Editing a minibinder against an FkbM family methyltransferase

How does a small protein cover a helical surface where oily and charged side chains lie side by side? That is the problem posed by this site on an FkbM family methyltransferase from a Candidatus Bathyarchaeota archaeon. Nonpolar groups gain from being hidden from water, while charged groups pay for it.

The target sequence is: MKRWRSLLSKIKIHIKDISENPKLAFVFNKFLAITLRRLGFEEWMVDSERFLYRYMKPLHNGCFVDVGACFGIWTFFVAKRGYIVHAFEPSPKPYSFLVKNALPNIRVHNIALGDKNGEANLMLHEYPTRDSLIIKSRGFTGKTIKVRIKTLDSFNLWNVGLIKVDTEGYEIPVLLGAKKTILKWKPRIIIEVHEPIKEQLSKLIPLIKAFGYNMTIKYKMGKFPVLICEPEYARHP

The starting binder, 70 residues long, is: MKTPEEKIQIMEEVVDFTEEVIEELREIKKDLSPKDQKKAQALIDISYEFVDLLLDRIDKLAKEIREAAQ

Here is the predicted structure of the unmutated complex.
Amino acid sequence: MKRWRSLLSKIKIHIKDISENPKLAFVFNKFLAITLRRLGFEEWMVDSERFLYRYMKPLHNGCFVDVGACFGIWTFFVAKRGYIVHAFEPSPKPYSFLVKNALPNIRVHNIALGDKNGEANLMLHEYPTRDSLIIKSRGFTGKTIKVRIKTLDSFNLWNVGLIKVDTEGYEIPVLLGAKKTILKWKPRIIIEVHEPIKEQLSKLIPLIKAFGYNMTIKYKMGKFPVLICEPEYARHP
Amino acid sequence: MKTPEEKIQIMEEVVDFTEEVIEELREIKKDLSPKDQKKAQALIDISYEFVDLLLDRIDKLAKEIREAAQ
Repeated sequence: MKRWRSLLSKIKIHIKDISENPKLAFVFNKFLAITLRRLGFEEWMVDSERFLYRYMKPLHNGCFVDVGACFGIWTFFVAKRGYIVHAFEPSPKPYSFLVKNALPNIRVHNIALGDKNGEANLMLHEYPTRDSLIIKSRGFTGKTIKVRIKTLDSFNLWNVGLIKVDTEGYEIPVLLGAKKTILKWKPRIIIEVHEPIKEQLSKLIPLIKAFGYNMTIKYKMGKFPVLICEPEYARHP
Repeated sequence: MKTPEEKIQIMEEVVDFTEEVIEELREIKKDLSPKDQKKAQALIDISYEFVDLLLDRIDKLAKEIREAAQ
């Protein structure tokens, strides 16, 4: 009778512990993504990330731009609610997973977003969720691949209502390449902040304020900052 | 709306995918510290419980289909 509730309790408890081991988290995140995508199970979105649930709704019925979509947990969450989603994922394995599992309202791009158009070297890691355009020593395999890099502005997207950025340290160039889109459409912006946190915040906060945005800082697992950024229409043009 | 047969097909595909996840967790487990091996085993056990629950749903829905065909 209560076998489902018992299983859900076990999943919630162990998901928190698993997030401390990136290799386990990477493998189990595929399980979470497929169950969300194919069965509609949202019950194991962990308590530490549950606060995002209310903010993962595009403003003005606009589209969602998921930058660093990985296995698409948030891409599928928003797409199943009827919004158009543009998912940007340069890493080969997560990209292939997204393509295989895309809904008709999801557009998957095997492109890294940044502040310029061209090519860049993606630094491959043991766990592809850590693949990055920025050199990181932990888990780096020593291998790179060439990926296309483009600005978000170069896509000339219509009616952008939400942008989420989780690019393992490349968030600032992504936002710089999205300036026209942000100023034109005034989406909600959600930014997952990566190490070095103090340095990243010192650059992100002034940039978001320069876009004419207010922000609230929330913490994932009590220690990883997430910026919830809302447009401020009343103060400046 | 999905038919009962389509629901069964979807659940079977998720079972197959979950079994692939279990095998990947087993491979990872071999190289982990004893502490992290316990975490990996907990995920494997949870994944098996999920498979069992899906197989039970499949069996119940398949019985309903057969009974409706009489």

The binder meets the site with two helices joined by a loop. Each candidate is an edited copy of the working design, meaning the best design so far. All structures and outcomes here are computed, with no experimental confirmation.

Leu25, on the binder's first helix, rests against target Val27. Does editing Leu25 to Met lose or gain predicted affinity?

It loses predicted affinity, and Leu25 stays. Methionine still reaches target Val27 but finds no new partner, and binder Phe17 loses touch with target Phe97. A more flexible chain probably costs more to hold in place while adding no packing.

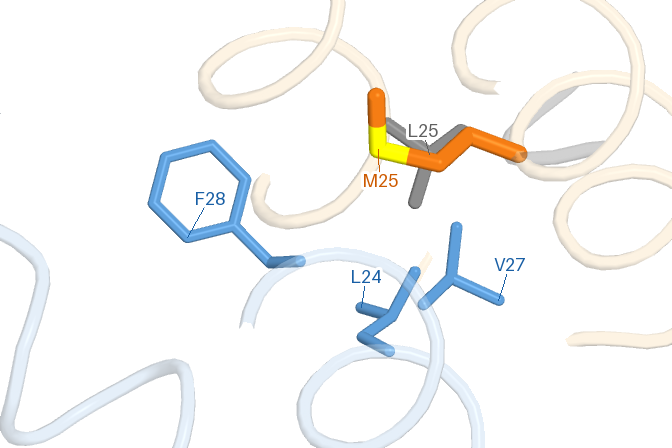
Leu25 to Met, with the old side chain gray, the new one orange, and target Leu24, Val27 and Phe28 blue. Throughout, dashed lines are the polar contacts of just the one model drawn; the text follows the consensus of the predictions, so the two can differ.

Pro34, early in the binder's second helix, has no lasting contact with the target. Would a candidate with Pro34 to Lys bind less well than the working design?

No, it is predicted to bind about as well, and the edit is not kept. Lysine finds no regular partner either, which likely explains the indifference, although binder Glu49 now also leans on target Lys10.

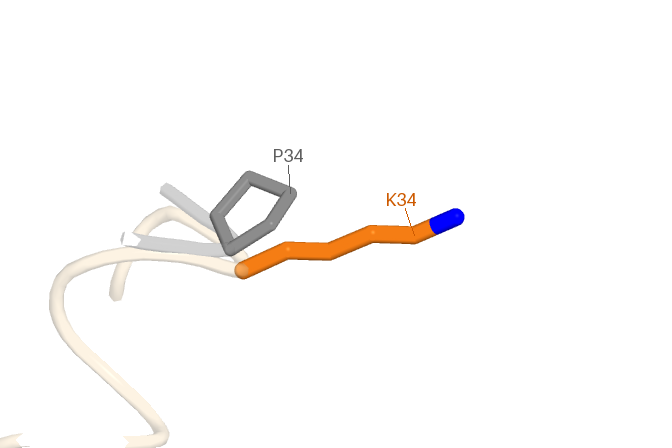
Pro34 to Lys, with no target residue near enough to draw.

Ile28, near the end of the binder's first helix, touches target Lys23 and Val27. Does Ile28 to Leu make the binder hold more tightly?

No, modelled binding is weaker, so Ile28 remains. Leucine keeps target Lys23 but trades Val27 for Leu24. New contacts elsewhere, including binder Lys39 with target Leu24, do not compensate. Isoleucine's branch, closer to the backbone, may fit better beside target Val27.

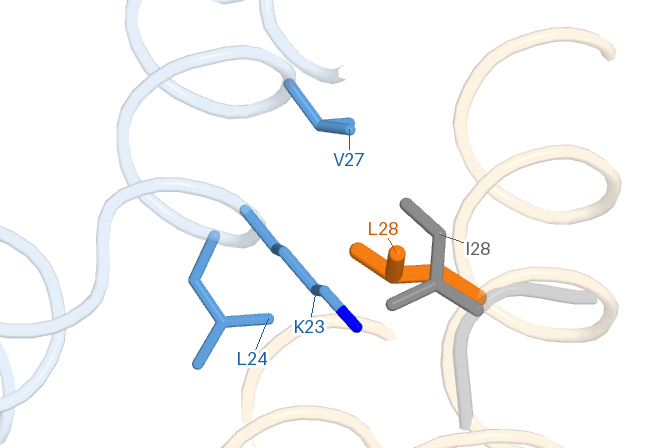
Ile28 to Leu beside target Lys23, Leu24 and Val27.

On the binder's first helix, Phe17 lies against target Lys30, Ile34 and Phe97. On its second, Glu49 touches target Leu7 and forms a salt bridge with target Lys10. Is there any binding benefit from Phe17 to Val together with Glu49 to Phe?

None. The pair is a large predicted liability and is discarded. The binder cannot be placed reliably, so its new contacts are unknown. Removing both a broad aromatic contact and a charge pair could explain this, but neither edit can be blamed alone.

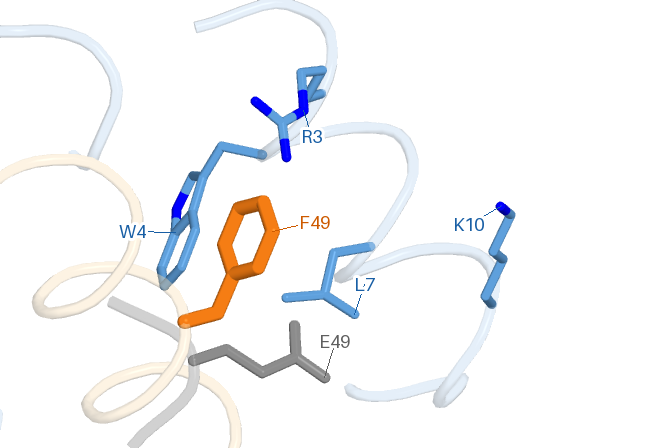
Glu49 to Phe with target Arg3, Trp4, Leu7 and Lys10.

Does Glu49 to Val alone, at the binder position that meets target Leu7 and Lys10, lose or gain affinity?

It loses affinity in the prediction, and Glu49 stays. Valine still touches target Leu7 but cannot form the salt bridge. Neighbours on the helix shift too: binder Ala42 moves from target His14 to Ile13, and binder Ile46 from target Leu7 and Lys10 to Trp4 and Leu8. The charge pair may help keep this helix aligned.

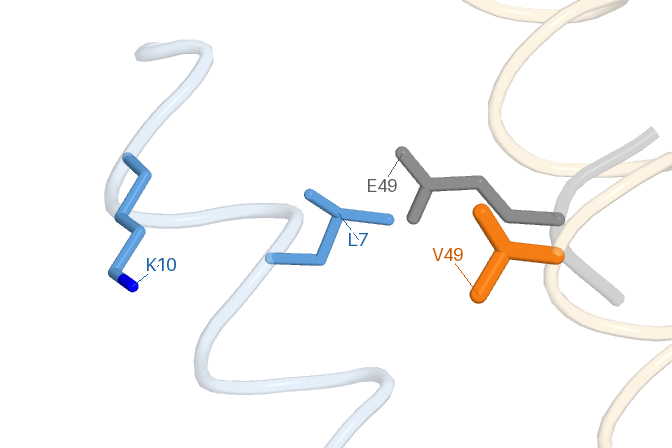
Glu49 to Val beside target Leu7 and Lys10.

Leu43, on the binder's second helix, sits among target Ile18, Leu24 and Phe28. Would Leu43 to Tyr make the candidate bind less well?

No, computed binding is about the same, and the working design is unchanged. Of those target residues, tyrosine touches only Phe28. Since the others are given up at no clear cost, leucine's packing here may be worth less than it appears.

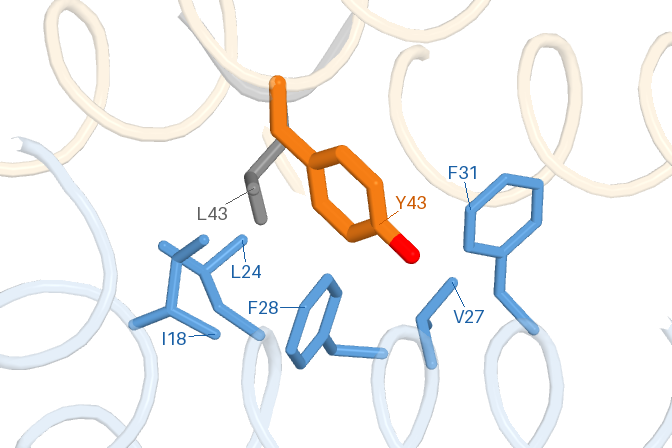
Leu43 to Tyr among target Ile18, Leu24, Val27, Phe28 and Phe31.

Binder Glu49 carries a negative charge beside target Lys10 and also touches target Leu7. Does the binder hold more tightly with Glu49 to Arg?

No, predicted binding is weaker, and the edit is dropped. Arginine keeps the contact with target Leu7, but the salt bridge is gone. Binder Ile46 trades target Lys10 for Trp4, and binder Phe17 trades target Lys30 and Phe97 for Phe31. As with valine, the missing negative charge is the likely cause.

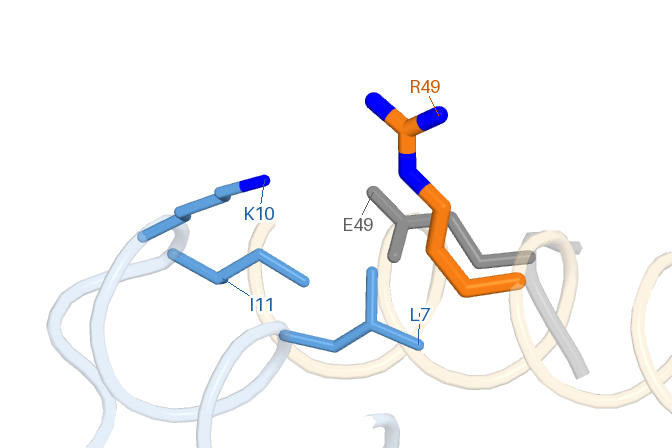
Glu49 to Arg near target Leu7, Lys10 and Ile11.

Binder Phe17 meets target Lys30, Ile34 and Phe97, while Arg57, on the binder's second helix, only grazes target Trp4. Is there any binding benefit from Phe17 to Met with Arg57 to Val?

None. The pair is a modelled liability and is not adopted. Met17 retains only target Ile34, Val57 has no consistent partner, and binder Leu54 parts from target Leu39. Loss of the broad ring is a plausible reason, though the two edits are not separated.

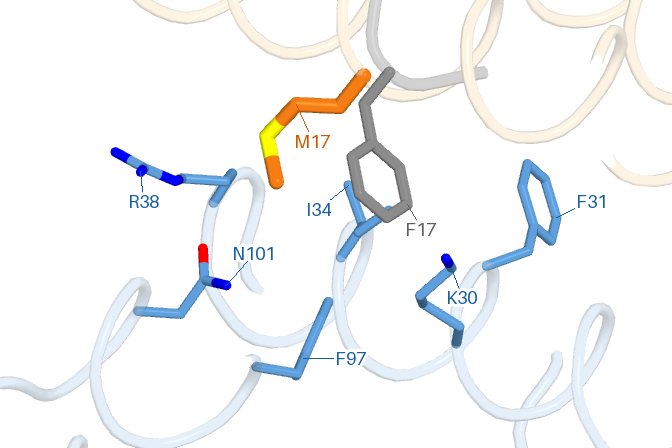
Phe17 to Met with target residues including Lys30, Phe31, Ile34 and Phe97.

Does Leu43 to Ala, at the binder position touching target Ile18, Leu24 and Phe28, lose or gain affinity?

It gains predicted affinity, and Ala43 enters the working design. Alanine still touches target Ile18 and Phe28, and binder Ile46 now reaches Phe28 as well. A small side chain may let the helix settle more comfortably. Bulky tyrosine does no clear harm here, however, so size alone is not the explanation.

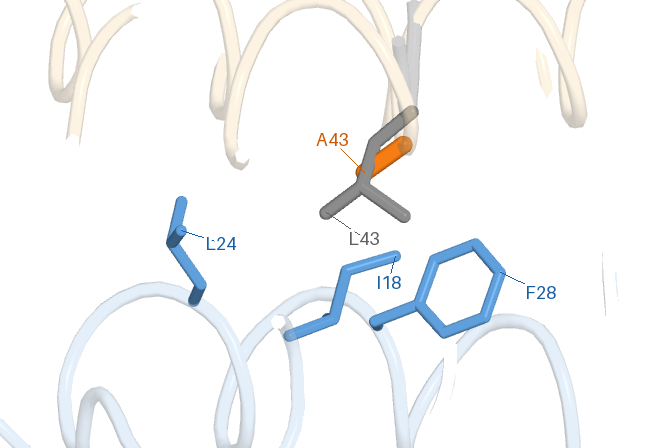
Leu43 to Ala beside target Ile18, Leu24 and Phe28.

Binder Leu25 touches only target Val27. Would a candidate with Leu25 to Phe bind less well than the working design?

No, it is expected to bind better, and Phe25 is carried forward. The ring spans target Leu24, Val27 and Phe28. Binder Ile28 also picks up target Leu24, while binder Ala43 and Ile46 release target Phe28. A broad, rigid ring seems to cover this nonpolar patch as leucine and methionine do not, although the methionine candidate lacks Ala43.

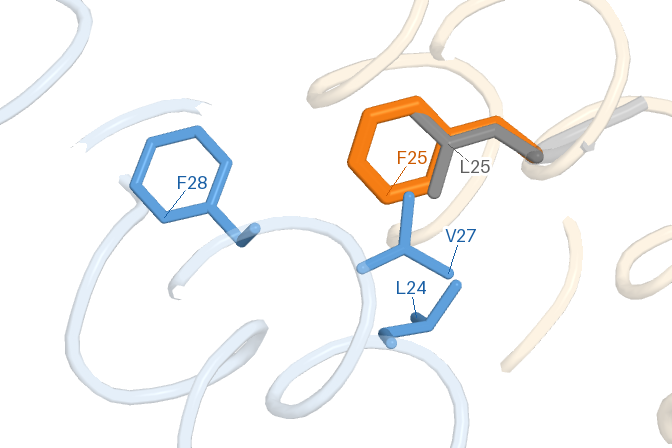
Leu25 to Phe beside target Leu24, Val27 and Phe28.

Lys39, on the binder's second helix, lies against target Asp17. Does Lys39 to Glu give tighter binding?

No, predicted binding is far weaker, and Lys39 stays. No dependable arrangement of the complex emerges. The edit would replace a positive charge with a negative one beside a target aspartate, so lost attraction, perhaps with added repulsion, is a reasonable inference.

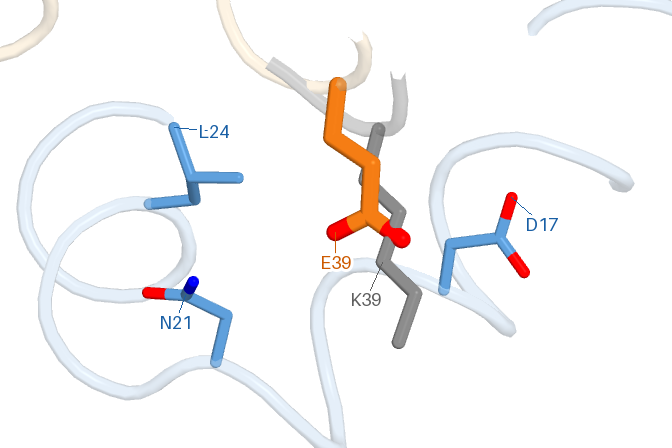
Lys39 to Glu near target Asp17, Asn21 and Leu24.

On the binder's second helix, Ala40 touches target Leu24 and Leu54 touches target Leu39. Is there any binding benefit from Ala40 to Ile with Leu54 to Tyr?

None. Together they are a severe computed liability, and neither is kept. The binder's placement becomes uncertain. Both edits enlarge side chains already in contact with the target, so crowding is possible at either position.

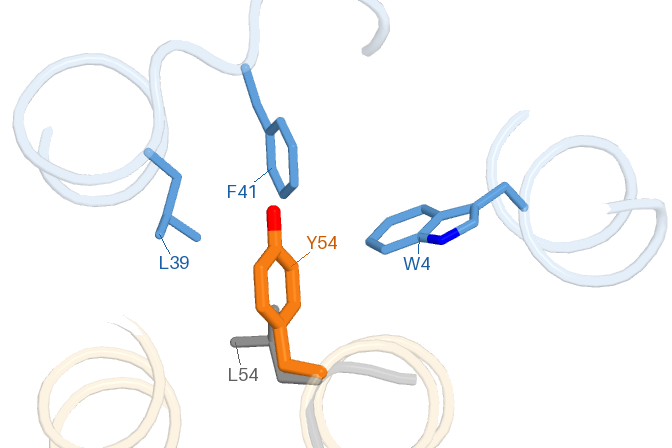
Leu54 to Tyr, laid onto the working design's pose, with target Trp4, Leu39 and Phe41.

Leu32, in the binder's loop, touches target Leu24. Phe50, on its second helix, meets target Trp4, Leu7, Phe31, Thr35 and Phe41. Does Leu32 to Ser combined with Phe50 to Leu lose or gain affinity?

It gains modelled affinity, and both edits join the working design. Ser32 has no persistent target contact, and Leu50 keeps target Trp4, Leu7 and Phe31. Binder Ile46 gains target Phe28 and Phe31, and binder Glu49 forms a hydrogen bond with target Ser6. Meanwhile binder Val21 leaves target Val27 and Phe31, and binder Ile28 leaves target Val27. The smaller leucine may let the second helix seat better, and serine may suit a loop in water, but the credit belongs to the pair.

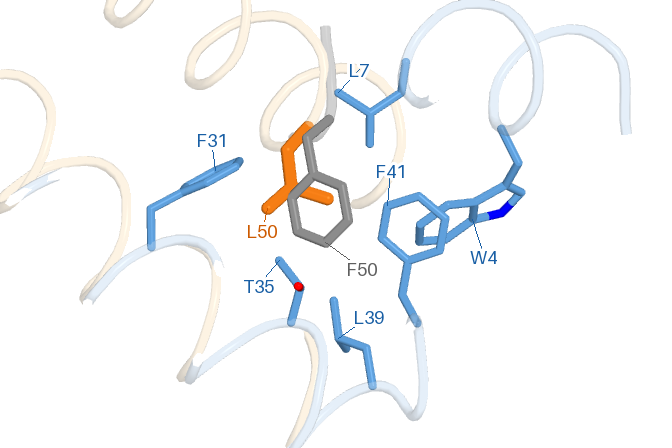
Phe50 to Leu among target Trp4, Leu7, Phe31, Thr35, Leu39 and Phe41.

Binder Phe25 covers target Leu24, Val27 and Phe28, and Asp36, on the binder's second helix, forms a hydrogen bond with target Asn21. Would Phe25 to Val with Asp36 to Ser bind less well?

Yes, far less well in the prediction, so the working design stands. The complex is too uncertain for contacts to be read. Valine probably cannot span the ring's patch, and serine may fall short of the asparagine, but their separate effects are unknown.

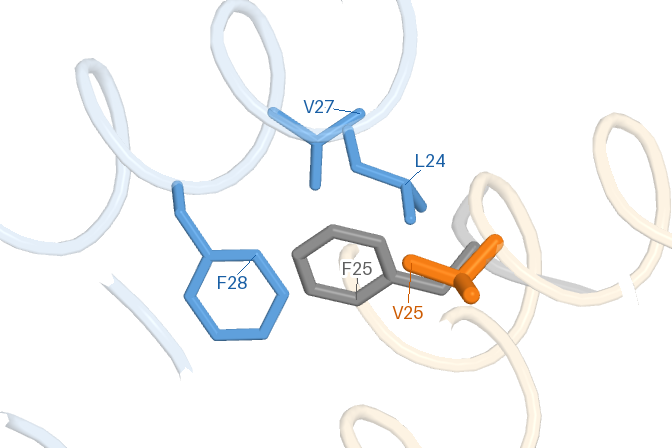
Phe25 to Val beside target Leu24, Val27 and Phe28.

Val14, on the binder's first helix, nestles against target Ile34, Arg38 and Leu39. Does Val14 to Arg make the binder hold more tightly?

No, computed binding is much weaker, and Val14 remains. The candidate finds no trustworthy position on the target. A long, positive side chain likely fits poorly among nonpolar groups and next to another arginine.

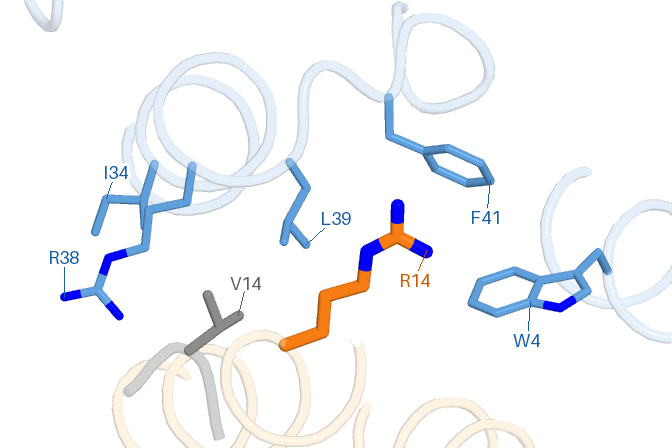
Val14 to Arg with target Trp4, Ile34, Arg38, Leu39 and Phe41.

Binder Lys39 now forms a salt bridge with target Glu20 as well as touching target Asp17. Is there any binding benefit from Lys39 to Phe?

None. It is a large predicted liability and is set aside, with no reliable bound structure to inspect. Neutral phenylalanine and negative glutamate both fare very poorly here, which suggests that lysine's positive charge itself matters beside these acidic residues.

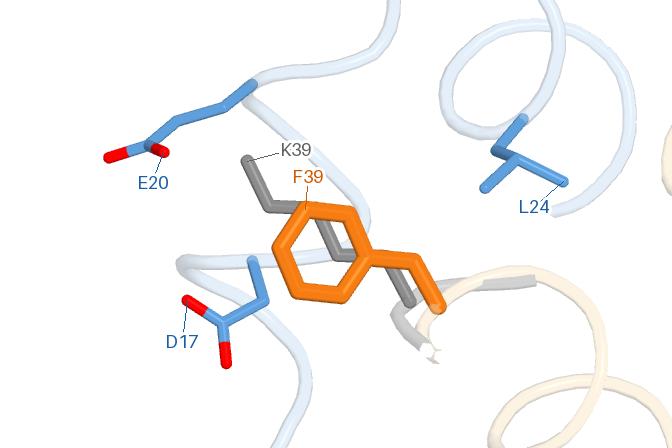
Lys39 to Phe near target Asp17, Glu20 and Leu24.

The best design overall carries Leu25 to Phe, Leu32 to Ser, Leu43 to Ala and Phe50 to Leu. It is predicted to bind far better than the start, and its interface is modelled with confidence.

Its sequence is: MKTPEEKIQIMEEVVDFTEEVIEEFREIKKDSSPKDQKKAQAAIDISYELVDLLLDRIDKLAKEIREAAQ

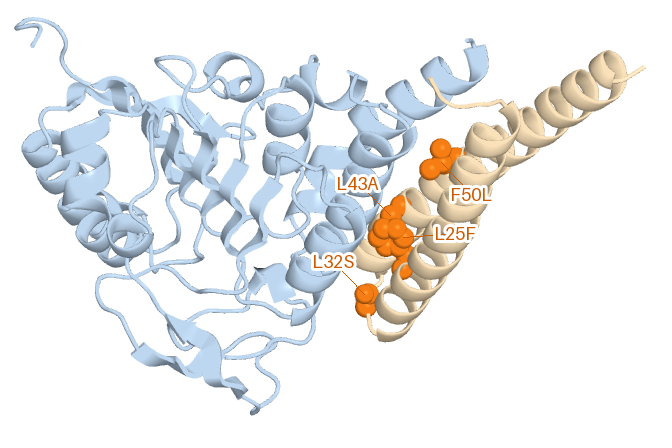
The whole final complex, with the target pale blue, the binder pale orange, and side chains that differ from the start as orange spheres.

What does this target want from a binder?

The predictions favor a nonpolar core with side chains sized to each spot. On the binder's first helix, that means compact Val14 by target Ile34 and Leu39, aromatic Phe25 across target Leu24, Val27 and Phe28, and isoleucine over leucine at 28. A ring at binder position 17 also looks useful, though it is only tested in paired edits. On the second helix, they favor small Ala43, with Ile46 and Leu50 against target Phe31, although Leu50 is supported only together with Ser32.

Around that core, the predictions favor complementary polar groups: positive Lys39 by target Asp17 and Glu20, negative Glu49 by target Lys10, and possibly Asp36 by target Asn21. They argue against removing or reversing the charges at binder positions 39 and 49, placing arginine at 14, giving up the ring at 25, or enlarging 40 and 54 together.